# Fitting an antibody to very short patch repair endonuclease

This site on bacterial very short patch repair endonuclease poses a problem of mixed chemistry. Its helical surface places hydrophobic side chains among charged ones, and the neighbouring loops and strand add aromatic rings and polar groups. A binder has to cover the greasy parts without stripping water from charges that it cannot pair.

Target sequence: MPDIVNKSKRKEMMAGIRSKNTRPELLIRQQLFARGFRYRLHRKDLPGKPDIILKRYNAVIFINGCFWHCHNCHLFKWPQTRQEFWEKKIMSNTLRDGKNYALLKENGWRVLVIWECSLKGKFKQDLSHLMSKIEQWIFSDSEYDNIQGIY

Starting antibody Fv: VH: EVQLVESGPALVKPTQTLTLTCSFSGFSLSTSLVVVSWIRQPPGKALEWLALIAKDDDLDYITYSSSLKTRLTISKDTSKSQVVLTMTNMDPVDTATYYCARLSLLGRGRPIPLGLWGRGTLVTVSS VL: QPVLTQPPSASGTPGQRVTISCSGSSSIIGNDGISWYQQVPGTAPKLLIYGNNRRPSGVPDRFSGSKSATSASLAISGLQSEDEADYYCAAIDKILSGPTVFGGGTKLTVL

Co-folded model of the target and the binder:
Amino acid sequence: MPDIVNKSKRKEMMAGIRSKNTRPELLIRQQLFARGFRYRLHRKDLPGKPDIILKRYNAVIFINGCFWHCHNCHLFKWPQTRQEFWEKKIMSNTLRDGKNYALLKENGWRVLVIWECSLKGKFKQDLSHLMSKIEQWIFSDSEYDNIQGIY
Amino acid sequence: EVQLVESGPALVKPTQTLTLTCSFSGFSLSTSLVVVSWIRQPPGKALEWLALIAKDDDLDYITYSSSLKTRLTISKDTSKSQVVLTMTNMDPVDTATYYCARLSLLGRGRPIPLGLWGRGTLVTVSS
Amino acid sequence: QPVLTQPPSASGTPGQRVTISCSGSSSIIGNDGISWYQQVPGTAPKLLIYGNNRRPSGVPDRFSGSKSATSASLAISGLQSEDEADYYCAAIDKILSGPTVFGGGTKLTVL
Repeated sequence: MPDIVNKSKRKEMMAGIRSKNTRPELLIRQQLFARGFRYRLHRKDLPGKPDIILKRYNAVIFINGCFWHCHNCHLFKWPQTRQEFWEKKIMSNTLRDGKNYALLKENGWRVLVIWECSLKGKFKQDLSHLMSKIEQWIFSDSEYDNIQGIY
Repeated sequence: EVQLVESGPALVKPTQTLTLTCSFSGFSLSTSLVVVSWIRQPPGKALEWLALIAKDDDLDYITYSSSLKTRLTISKDTSKSQVVLTMTNMDPVDTATYYCARLSLLGRGRPIPLGLWGRGTLVTVSS
Repeated sequence: QPVLTQPPSASGTPGQRVTISCSGSSSIIGNDGISWYQQVPGTAPKLLIYGNNRRPSGVPDRFSGSKSATSASLAISGLQSEDEADYYCAAIDKILSGPTVFGGGTKLTVL
């Protein structure tokens, strides 16, 4: 029997493999669009390549994985093996984040970081409440903030 | 046990350039990533951060205190596992104990804390 | 102008609970971690608290930290004579991961 799956099943399997396109990023973008915000994606010329760019508000949004960016939350756990490799990689990511945020500020951008733990897991926020916090920040004059899970 | 040791002159005259070295002793080769800050403390006064270096093959990040940045240079001596701070145009108000400290990922947390400190070296700036 | 403000002194008797405050703008204190350092006179600072409320290995659990939008607190329960020291809060500028901003320090006296 050949190992053939139909088109619909294969698309579903590939969507699961490409989970980044069905992730919290897409959810946040859809919610912003529904609330009347218009944004840009994939500006290669911006430090750190923000996930969402709101030029009208001089604002950028990063949606950060808690492991890769060493967030102080329950989703970050030190790997048990190859600790020197992971320490170097995670430390480098953390310092690179800071460099990128500083460059964005120097160019007049406001920065919001949305942590993975606010979007999934035990301590995630209610989506409507989360979007209200994001909207409040967009309309504020705050230069920097971040949103994490409710602990 | 890993230790940081500051070295440099105990006495410097006004206008001279101060050079301080932070060396690692008892260092395990398995902890090769070096991210170092310099901090100073004038006698009886608060701690003041000066500079940070995080530099290796894949990372090139240096920052300075905004008020002192024109007087400071921080570098890594790759051959000696040392970090060097240079401060130009010294003045009596720069009299302080100078510390180097290593940033450490002590479990989980941002920001990255200063988990390991040297014992400090007193630098007096006097005619 | 100190970016982080601490009371210059605090005191307590053995066994008491003492809190030391650290205040600043929301842009500095924010949601990012606050650190606390203990400095016994004549010695280098020692990390007590990082990430607002986490203790490094070897720090007794009678030291605890907490944070609000514009302030952080270090609490010492069961105060002991060896707790007499200077205490500094620290934050990293929320925009830069490298620069550390220290509070002015609090001298704790154990009576």

All structures and outcomes here are predicted by computation, and none has been measured. Antibody residues carry H: for the heavy chain or L: for the light chain, target residues have no prefix, and numbering runs sequentially along each chain. Each candidate is built on, and compared with, the best design so far, called the baseline.

## H:Thr31His + H:Leu59Val + L:Ser97Leu

H:Thr31 grazes Glu84, H:Leu59 rests on Ser92, and L:Ser97 has no steady partner. Are these edits tolerated without loss of affinity?

Yes, predicted affinity is about unchanged, and the baseline stays. In a shifted pose, H:Val59 meets Leu95 and Arg96, L:Leu97 reaches Thr94 and Leu95, and H:His31 brushes Lys88. The contacts do not explain why the added packing brings no gain.

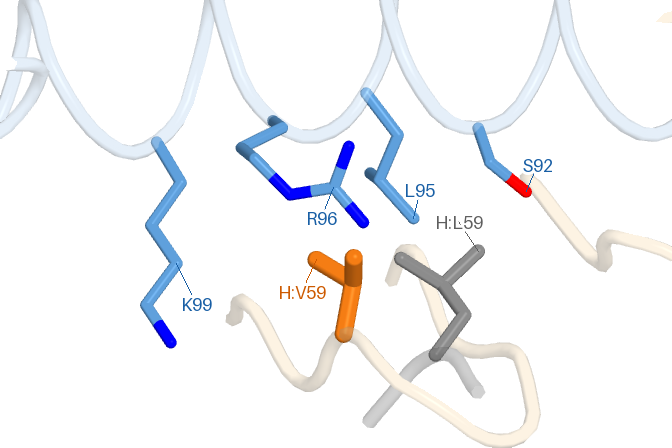
H:Leu59Val beside Ser92, Leu95, Arg96 and Lys99, with the old side chain gray, the new one orange and target residues blue. In every panel, a dashed line is a polar contact in that particular model; the discussion ignores those that don't recur across predictions.

## H:Val35Tyr + H:Arg108Ile

H:Val35 in CDR-H1 lies against Met91 and Leu95, while H:Arg108 in CDR-H3 skims Phe76 and Trp78. Does this candidate improve binding?

No, modelled binding is neither better nor worse, so the edits are dropped. H:Tyr35 keeps the same partners and H:Ile108 settles on Phe76, but H:Leu33 loses Met91. One hydrophobic contact may simply be traded for another.

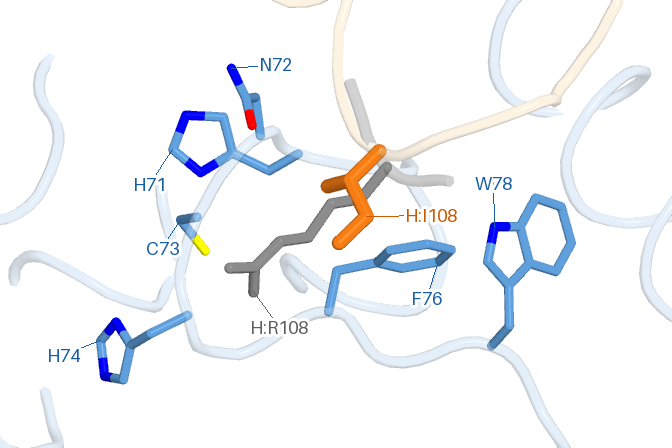
H:Arg108Ile with target residues including Asn72, Phe76 and Trp78.

## H:Ser32Arg + H:Leu105Met

H:Ser32 makes no lasting contact, and H:Leu105 sits against Glu87 and Met91. Is this a stronger binder than the baseline, or a weaker one?

Neither; it is predicted to bind about equally and is set aside. H:Arg32 forms a salt bridge with Glu87, and H:Met105 touches Trp78 and Glu87. The new charge pair may only repay the cost of displacing water.

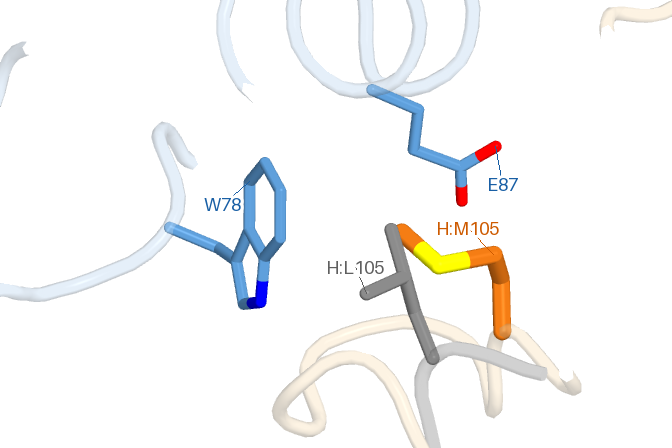
H:Leu105Met near Trp78 and Glu87, with the old binder laid onto the new pose.

## H:Leu103Asp + H:Ile112Leu

In CDR-H3, H:Leu103 just reaches Met91, and H:Ile112 leans on Met91 and Thr94. What do these edits do to binding?

They are predicted to impair it, and the baseline stands. No reliable pose emerges, so the new contacts are unknown. Placing a carboxylate near hydrophobic Met91 is a plausible cost, though the altered branching at H:112 could also matter.

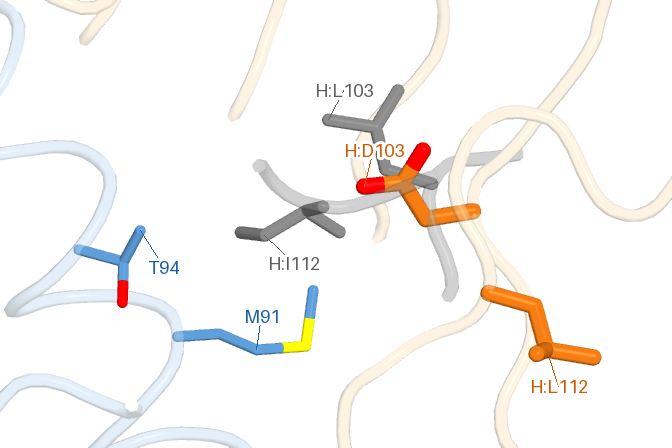
H:Leu103Asp + H:Ile112Leu with Met91 and Thr94.

## H:Leu33Ile + H:Asp60Glu + L:Ile95Trp

H:Leu33 contacts Met91, H:Asp60 grazes Lys99, and L:Ile95 in CDR-L3 lies against Tyr101 and Lys105. Keep, cut, or indifferent?

Keep; predicted binding improves, and this becomes the baseline. The pose shifts, with H:Ile33 spanning Lys88, Met91 and Leu95, and L:Trp95 meeting Tyr101 and Tyr144. H:Glu60 still only grazes Lys99, while H:Asp57 gains a salt bridge to Lys88. A broad indole plausibly suits the tyrosine rings, but no edit is tested alone.

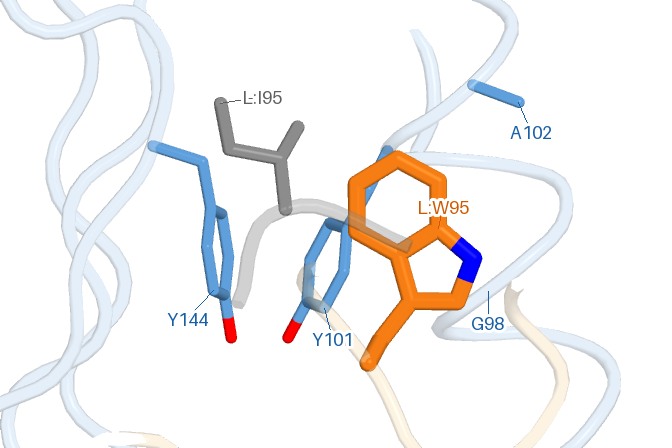
L:Ile95Trp among Gly98, Tyr101, Ala102 and Tyr144, with the old binder laid onto the new pose.

## H:Gly109Asn + L:Leu96Phe

The H:Gly109 backbone hydrogen-bonds to Trp78, while L:Leu96 has no regular partner. Is complex formation favoured or disfavoured by these edits?

It is favoured in the prediction, and both join the baseline. L:Phe96 covers Met91, Thr94 and Leu95, and L:Asp32 gains a hydrogen bond to Asn146, although H:Asn109 only brushes Trp78. Burying more of the helix under a ring may outweigh the lost backbone bond.

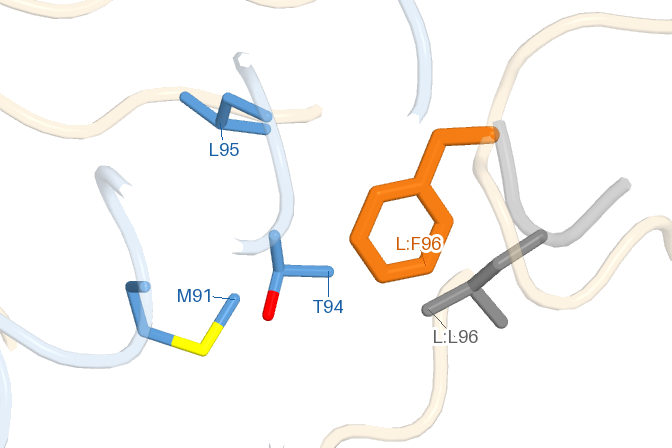
L:Leu96Phe beside Met91, Thr94 and Leu95, with the old binder laid onto the new pose.

## H:Ile33Asn + L:Ser97Asn

In this baseline, H:Ile33 rests on Lys88 and Met91, and L:Ser97 on Gly98 and Tyr101. Can both become asparagine without loss of affinity?

No, predicted affinity falls sharply, and the edits are discarded. H:Asn33 retains only Met91, L:Asn97 scarcely reaches Thr94, and H:Tyr61 loses Lys99. Amides probably suit these positions poorly because they give up water without finding hydrogen bonds on the target.

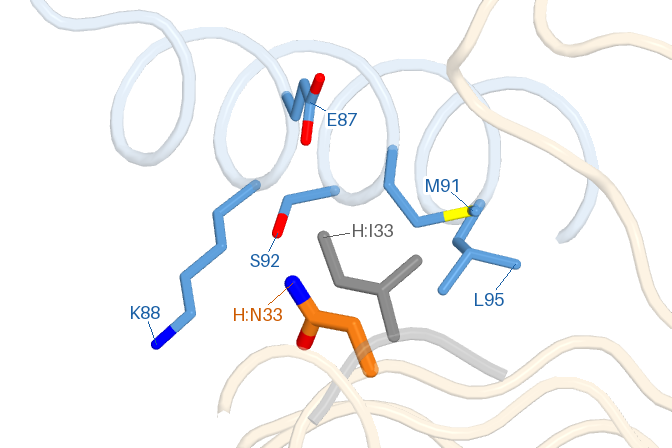
H:Ile33Asn with Glu87, Lys88, Met91, Ser92 and Leu95.

## H:Asp58Trp + H:Pro111Leu

H:Asp58 in CDR-H2 lightly touches Arg96, and H:Pro111 in CDR-H3 fits against Cys70 and Met91. Is this candidate an improvement?

No, it is a predicted regression, and the baseline stays. H:Trp58 finds no steady partner, and H:Leu111 keeps Met91 but loses Cys70. The indole appears to add nothing, while removing proline may loosen the loop.

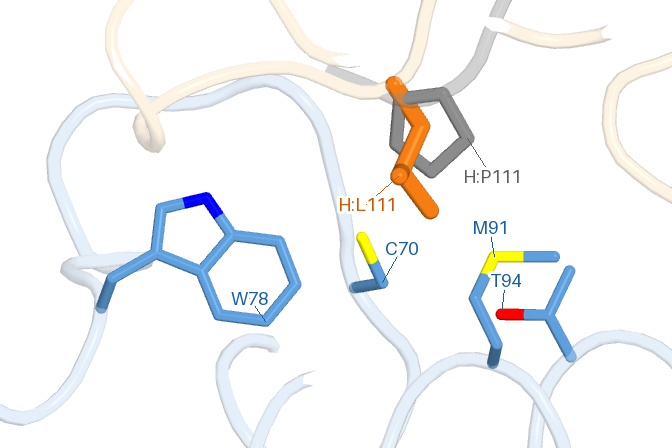
H:Pro111Leu with Cys70, Trp78, Met91 and Thr94.

## H:Pro111Leu + L:Asp32Glu

H:Pro111 again starts against Cys70 and Met91, while L:Asp32 in CDR-L1 hydrogen-bonds to Tyr144 and Asn146. Does this pairing make a stronger binder or a weaker one?

A weaker one is predicted, so it is not kept. H:Leu111 now contacts Cys70 and Trp78, and L:Glu32 makes neither hydrogen bond. Its extra methylene probably misplaces the carboxylate. Both candidates lacking the proline fare worse, which suggests, without proving, that its rigid ring matters.

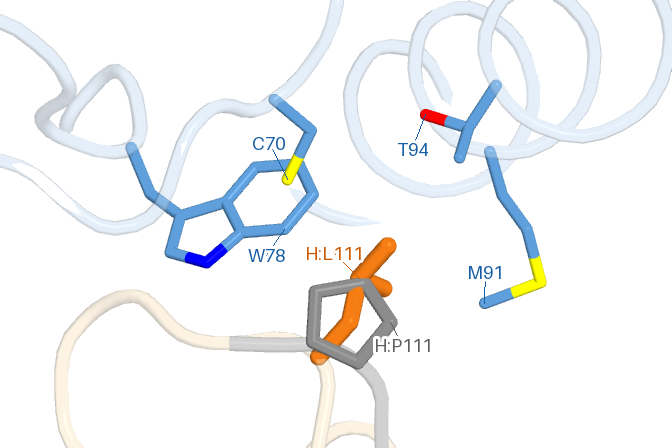
H:Pro111Leu in this candidate, beside Cys70, Trp78, Met91 and Thr94.

## H:Asp58Tyr + L:Asn31Gln

H:Asp58 grazes Arg96, and L:Asn31 makes glancing contact with Tyr144 and Asn146. How does binding respond?

Computed binding is impaired, and the baseline holds. H:Tyr58 has no stable contact, and L:Gln31 only skims Asn146. Such faint contacts explain little, although an aromatic ring at H:58 again goes unused.

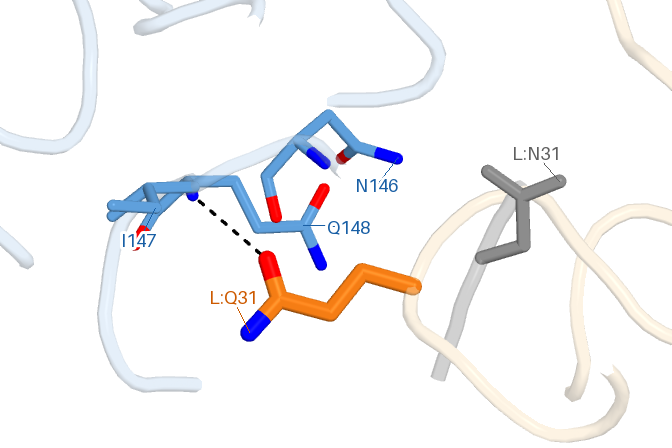
L:Asn31Gln near Asn146, Ile147 and Gln148, with the old binder laid onto the new pose.

## H:Ser28Asp + H:Asp58Asn

H:Ser28 in CDR-H1 has no steady partner, and H:Asp58 sits at the edge of Arg96. Is this pair worth keeping, worth cutting, or indifferent?

Indifferent; predicted binding is flat, and the baseline is unchanged. Neither new side chain engages the target. As the pose shifts, H:Arg110 trades a hydrogen bond with Asn72 for one with the Cys70 backbone. The charge at H:58 seems dispensable, at least in this pairing.

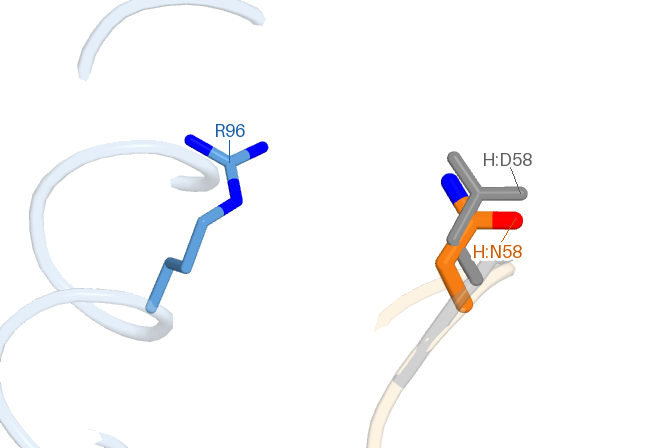
H:Asp58Asn with Arg96.

## H:Ile33Tyr + L:Ser97Phe

H:Ile33 lies on Lys88 and Met91, and L:Ser97 on Gly98 and Tyr101. Do aromatic rings here favour or disfavour the complex?

They strongly favour it in the model, and this becomes the baseline. H:Tyr33 lies against Glu87 and Met91, and L:Phe97 against Thr94 and Leu95. The pose shifts, bringing H:Ser32 to Lys88, H:Ala54 to Leu95 and the H:Glu60 backbone into a hydrogen bond with Lys99, although L:Asp32 loses its bond to Asn146.

Asparagines at these same positions have the opposite effect, suggesting that the helix rewards broad, largely nonpolar surfaces. The two rings' contributions cannot be separated.

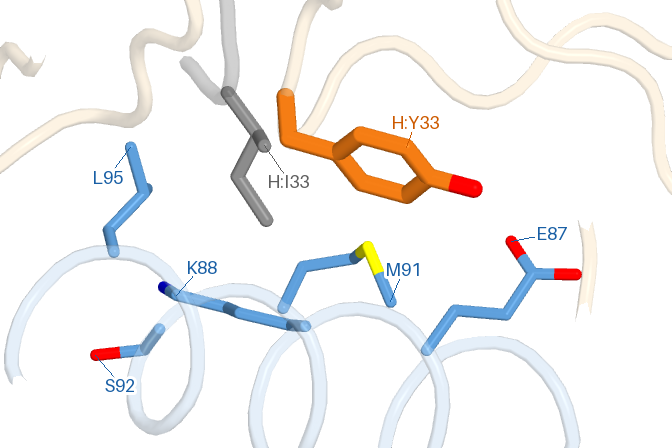
H:Ile33Tyr with Glu87, Lys88, Met91, Ser92 and Leu95.

## H:Leu59Val + H:Arg110Asn

H:Leu59 now contacts Leu95, Arg96 and Lys99, while H:Arg110 stretches along Cys70, His71, Asn72 and Phe76. Are shorter side chains tolerated?

No, much predicted affinity is lost, and the baseline stays. H:Val59 keeps the same partners in a shifted pose, but H:Asn110 only brushes Asn72 and Phe76. Since H:Leu59Val also appears in a neutral candidate, losing arginine's reach along the target loop is the likelier cause.

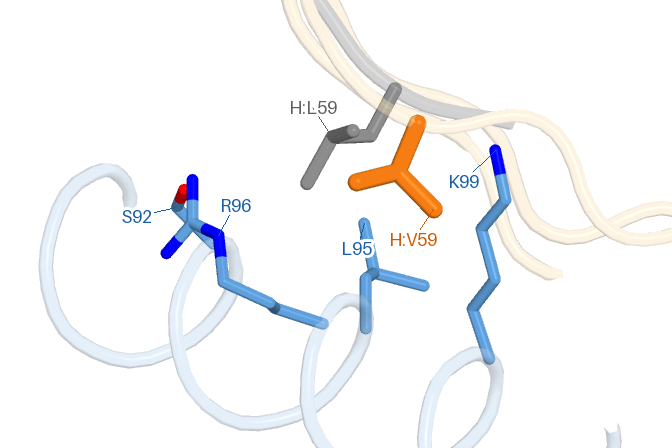
H:Leu59Val with Ser92, Leu95, Arg96 and Lys99.

## H:Arg108Trp + L:Gly33Gln + L:Trp95Leu

H:Arg108 now lies along Lys77 and Gln80 and hydrogen-bonds to the Trp78 backbone through its own backbone and side chain. L:Gly33 grazes Asn72, and L:Trp95 covers Gly98, Tyr101, Ala102 and Tyr144. Does replacing them improve binding?

No, a large regression is predicted, and none is kept. The pose moves: H:Trp108 merely skims Phe76 and Trp78, L:Gln33 has no partner, and L:Leu95 retains only the tyrosines. Lost hydrogen bonds and reduced coverage probably both contribute. The earlier neutral candidate with H:Arg108Ile replaces an arginine that is hardly engaged, which may explain the difference.

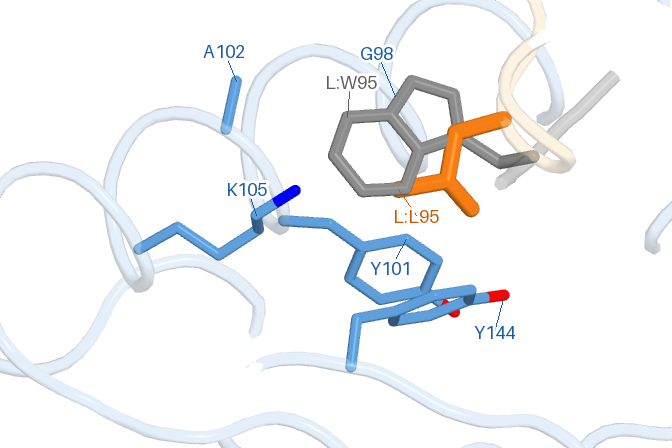
L:Trp95Leu with Gly98, Tyr101, Ala102, Lys105 and Tyr144.

## L:Asn31Gln + L:Gly33Arg

L:Asn31 now hydrogen-bonds to Asn146 and, through its backbone, to Gln148, while L:Gly33 just reaches Asn72. Is the edited binder stronger or weaker?

It is expected to be weaker and is dropped. In the shifted pose, L:Gln31 only grazes Tyr144, and L:Arg33 finds no lasting contact. The longer amide may fit poorly beside the target strand, consistent with the other L:Asn31Gln candidate, though replacing glycine could also distort CDR-L1.

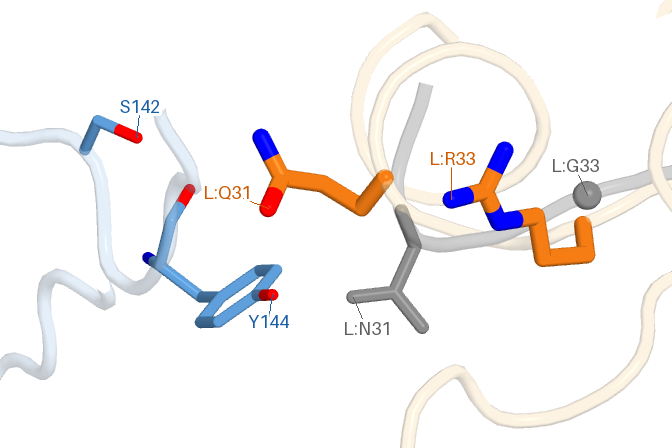
L:Asn31Gln + L:Gly33Arg near Ser142 and Tyr144, with the old binder laid onto the new pose.

## H:Gly107Leu + L:Gly30Leu

H:Gly107 lightly touches Trp78, and the L:Gly30 backbone hydrogen-bonds to Gln148. What do leucines here mean for binding?

They severely impair predicted binding, so the baseline stands. H:Leu107 reaches Glu87 and L:Leu30 keeps the bond to Gln148, but H:Arg108 loses its Lys77 contact and its backbone pairing with Trp78. Glycine at H:107 may permit a loop shape that its neighbour needs.

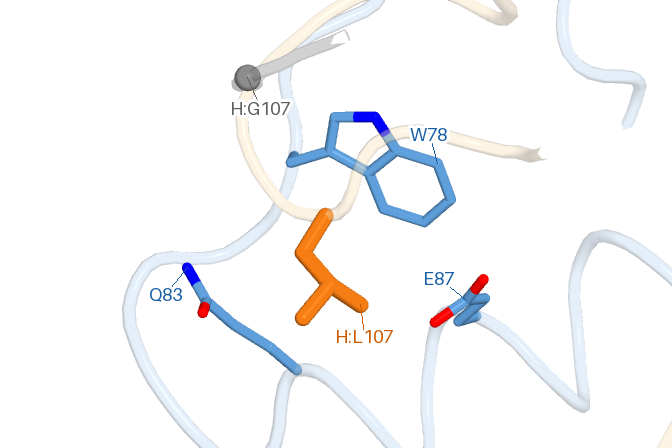
H:Gly107Leu near Trp78, Gln83 and Glu87, with the old binder laid onto the new pose.

## What this target wants from a binder

The best design is the H:Ile33Tyr + L:Ser97Phe candidate, predicted to bind far better than the starting antibody. Relative to that start, it carries H:Leu33Tyr + H:Asp60Glu + H:Gly109Asn + L:Ile95Trp + L:Leu96Phe + L:Ser97Phe.

Final sequence: VH: EVQLVESGPALVKPTQTLTLTCSFSGFSLSTSYVVVSWIRQPPGKALEWLALIAKDDDLEYITYSSSLKTRLTISKDTSKSQVVLTMTNMDPVDTATYYCARLSLLGRNRPIPLGLWGRGTLVTVSS VL: QPVLTQPPSASGTPGQRVTISCSGSSSIIGNDGISWYQQVPGTAPKLLIYGNNRRPSGVPDRFSGSKSATSASLAISGLQSEDEADYYCAAIDKWFFGPTVFGGGTKLTVL

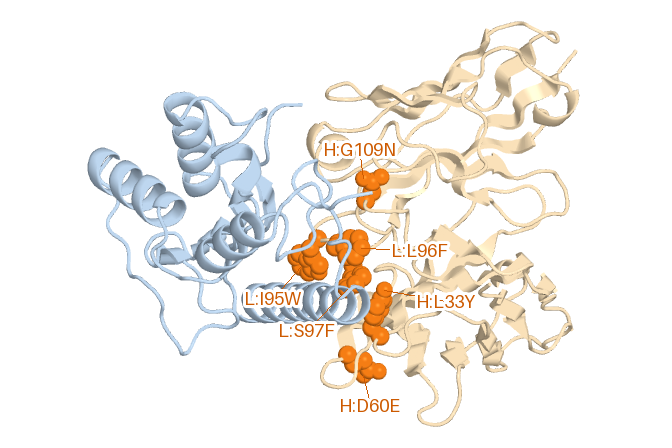
The whole final complex, with the target pale blue, the binder pale orange and side chains that differ from the start as orange spheres.

The predictions favour aromatic coverage of the target's helical face, though every edit is judged in company. H:Tyr33 lies on Glu87 and Met91, L:Phe96 on Thr94, L:Phe97 on Thr94 and Leu95, and L:Trp95 against Tyr101 and the strand's Tyr144. Alongside them, H:Leu59 and H:Tyr61 add packing, and H:Asp57 pairs with Lys88.

Around that core, they favour reach and precise geometry: arginines at H:108 and H:110 along the target loop from Cys70 to Gln80, proline at H:111, glycine at H:107, and short polar side chains at L:31 and L:32. They argue against asparagines at H:33 and L:97, a negative charge at H:103 near Met91, unpartnered rings at H:58, and bulky replacements for the glycines at H:107, L:30 and L:33.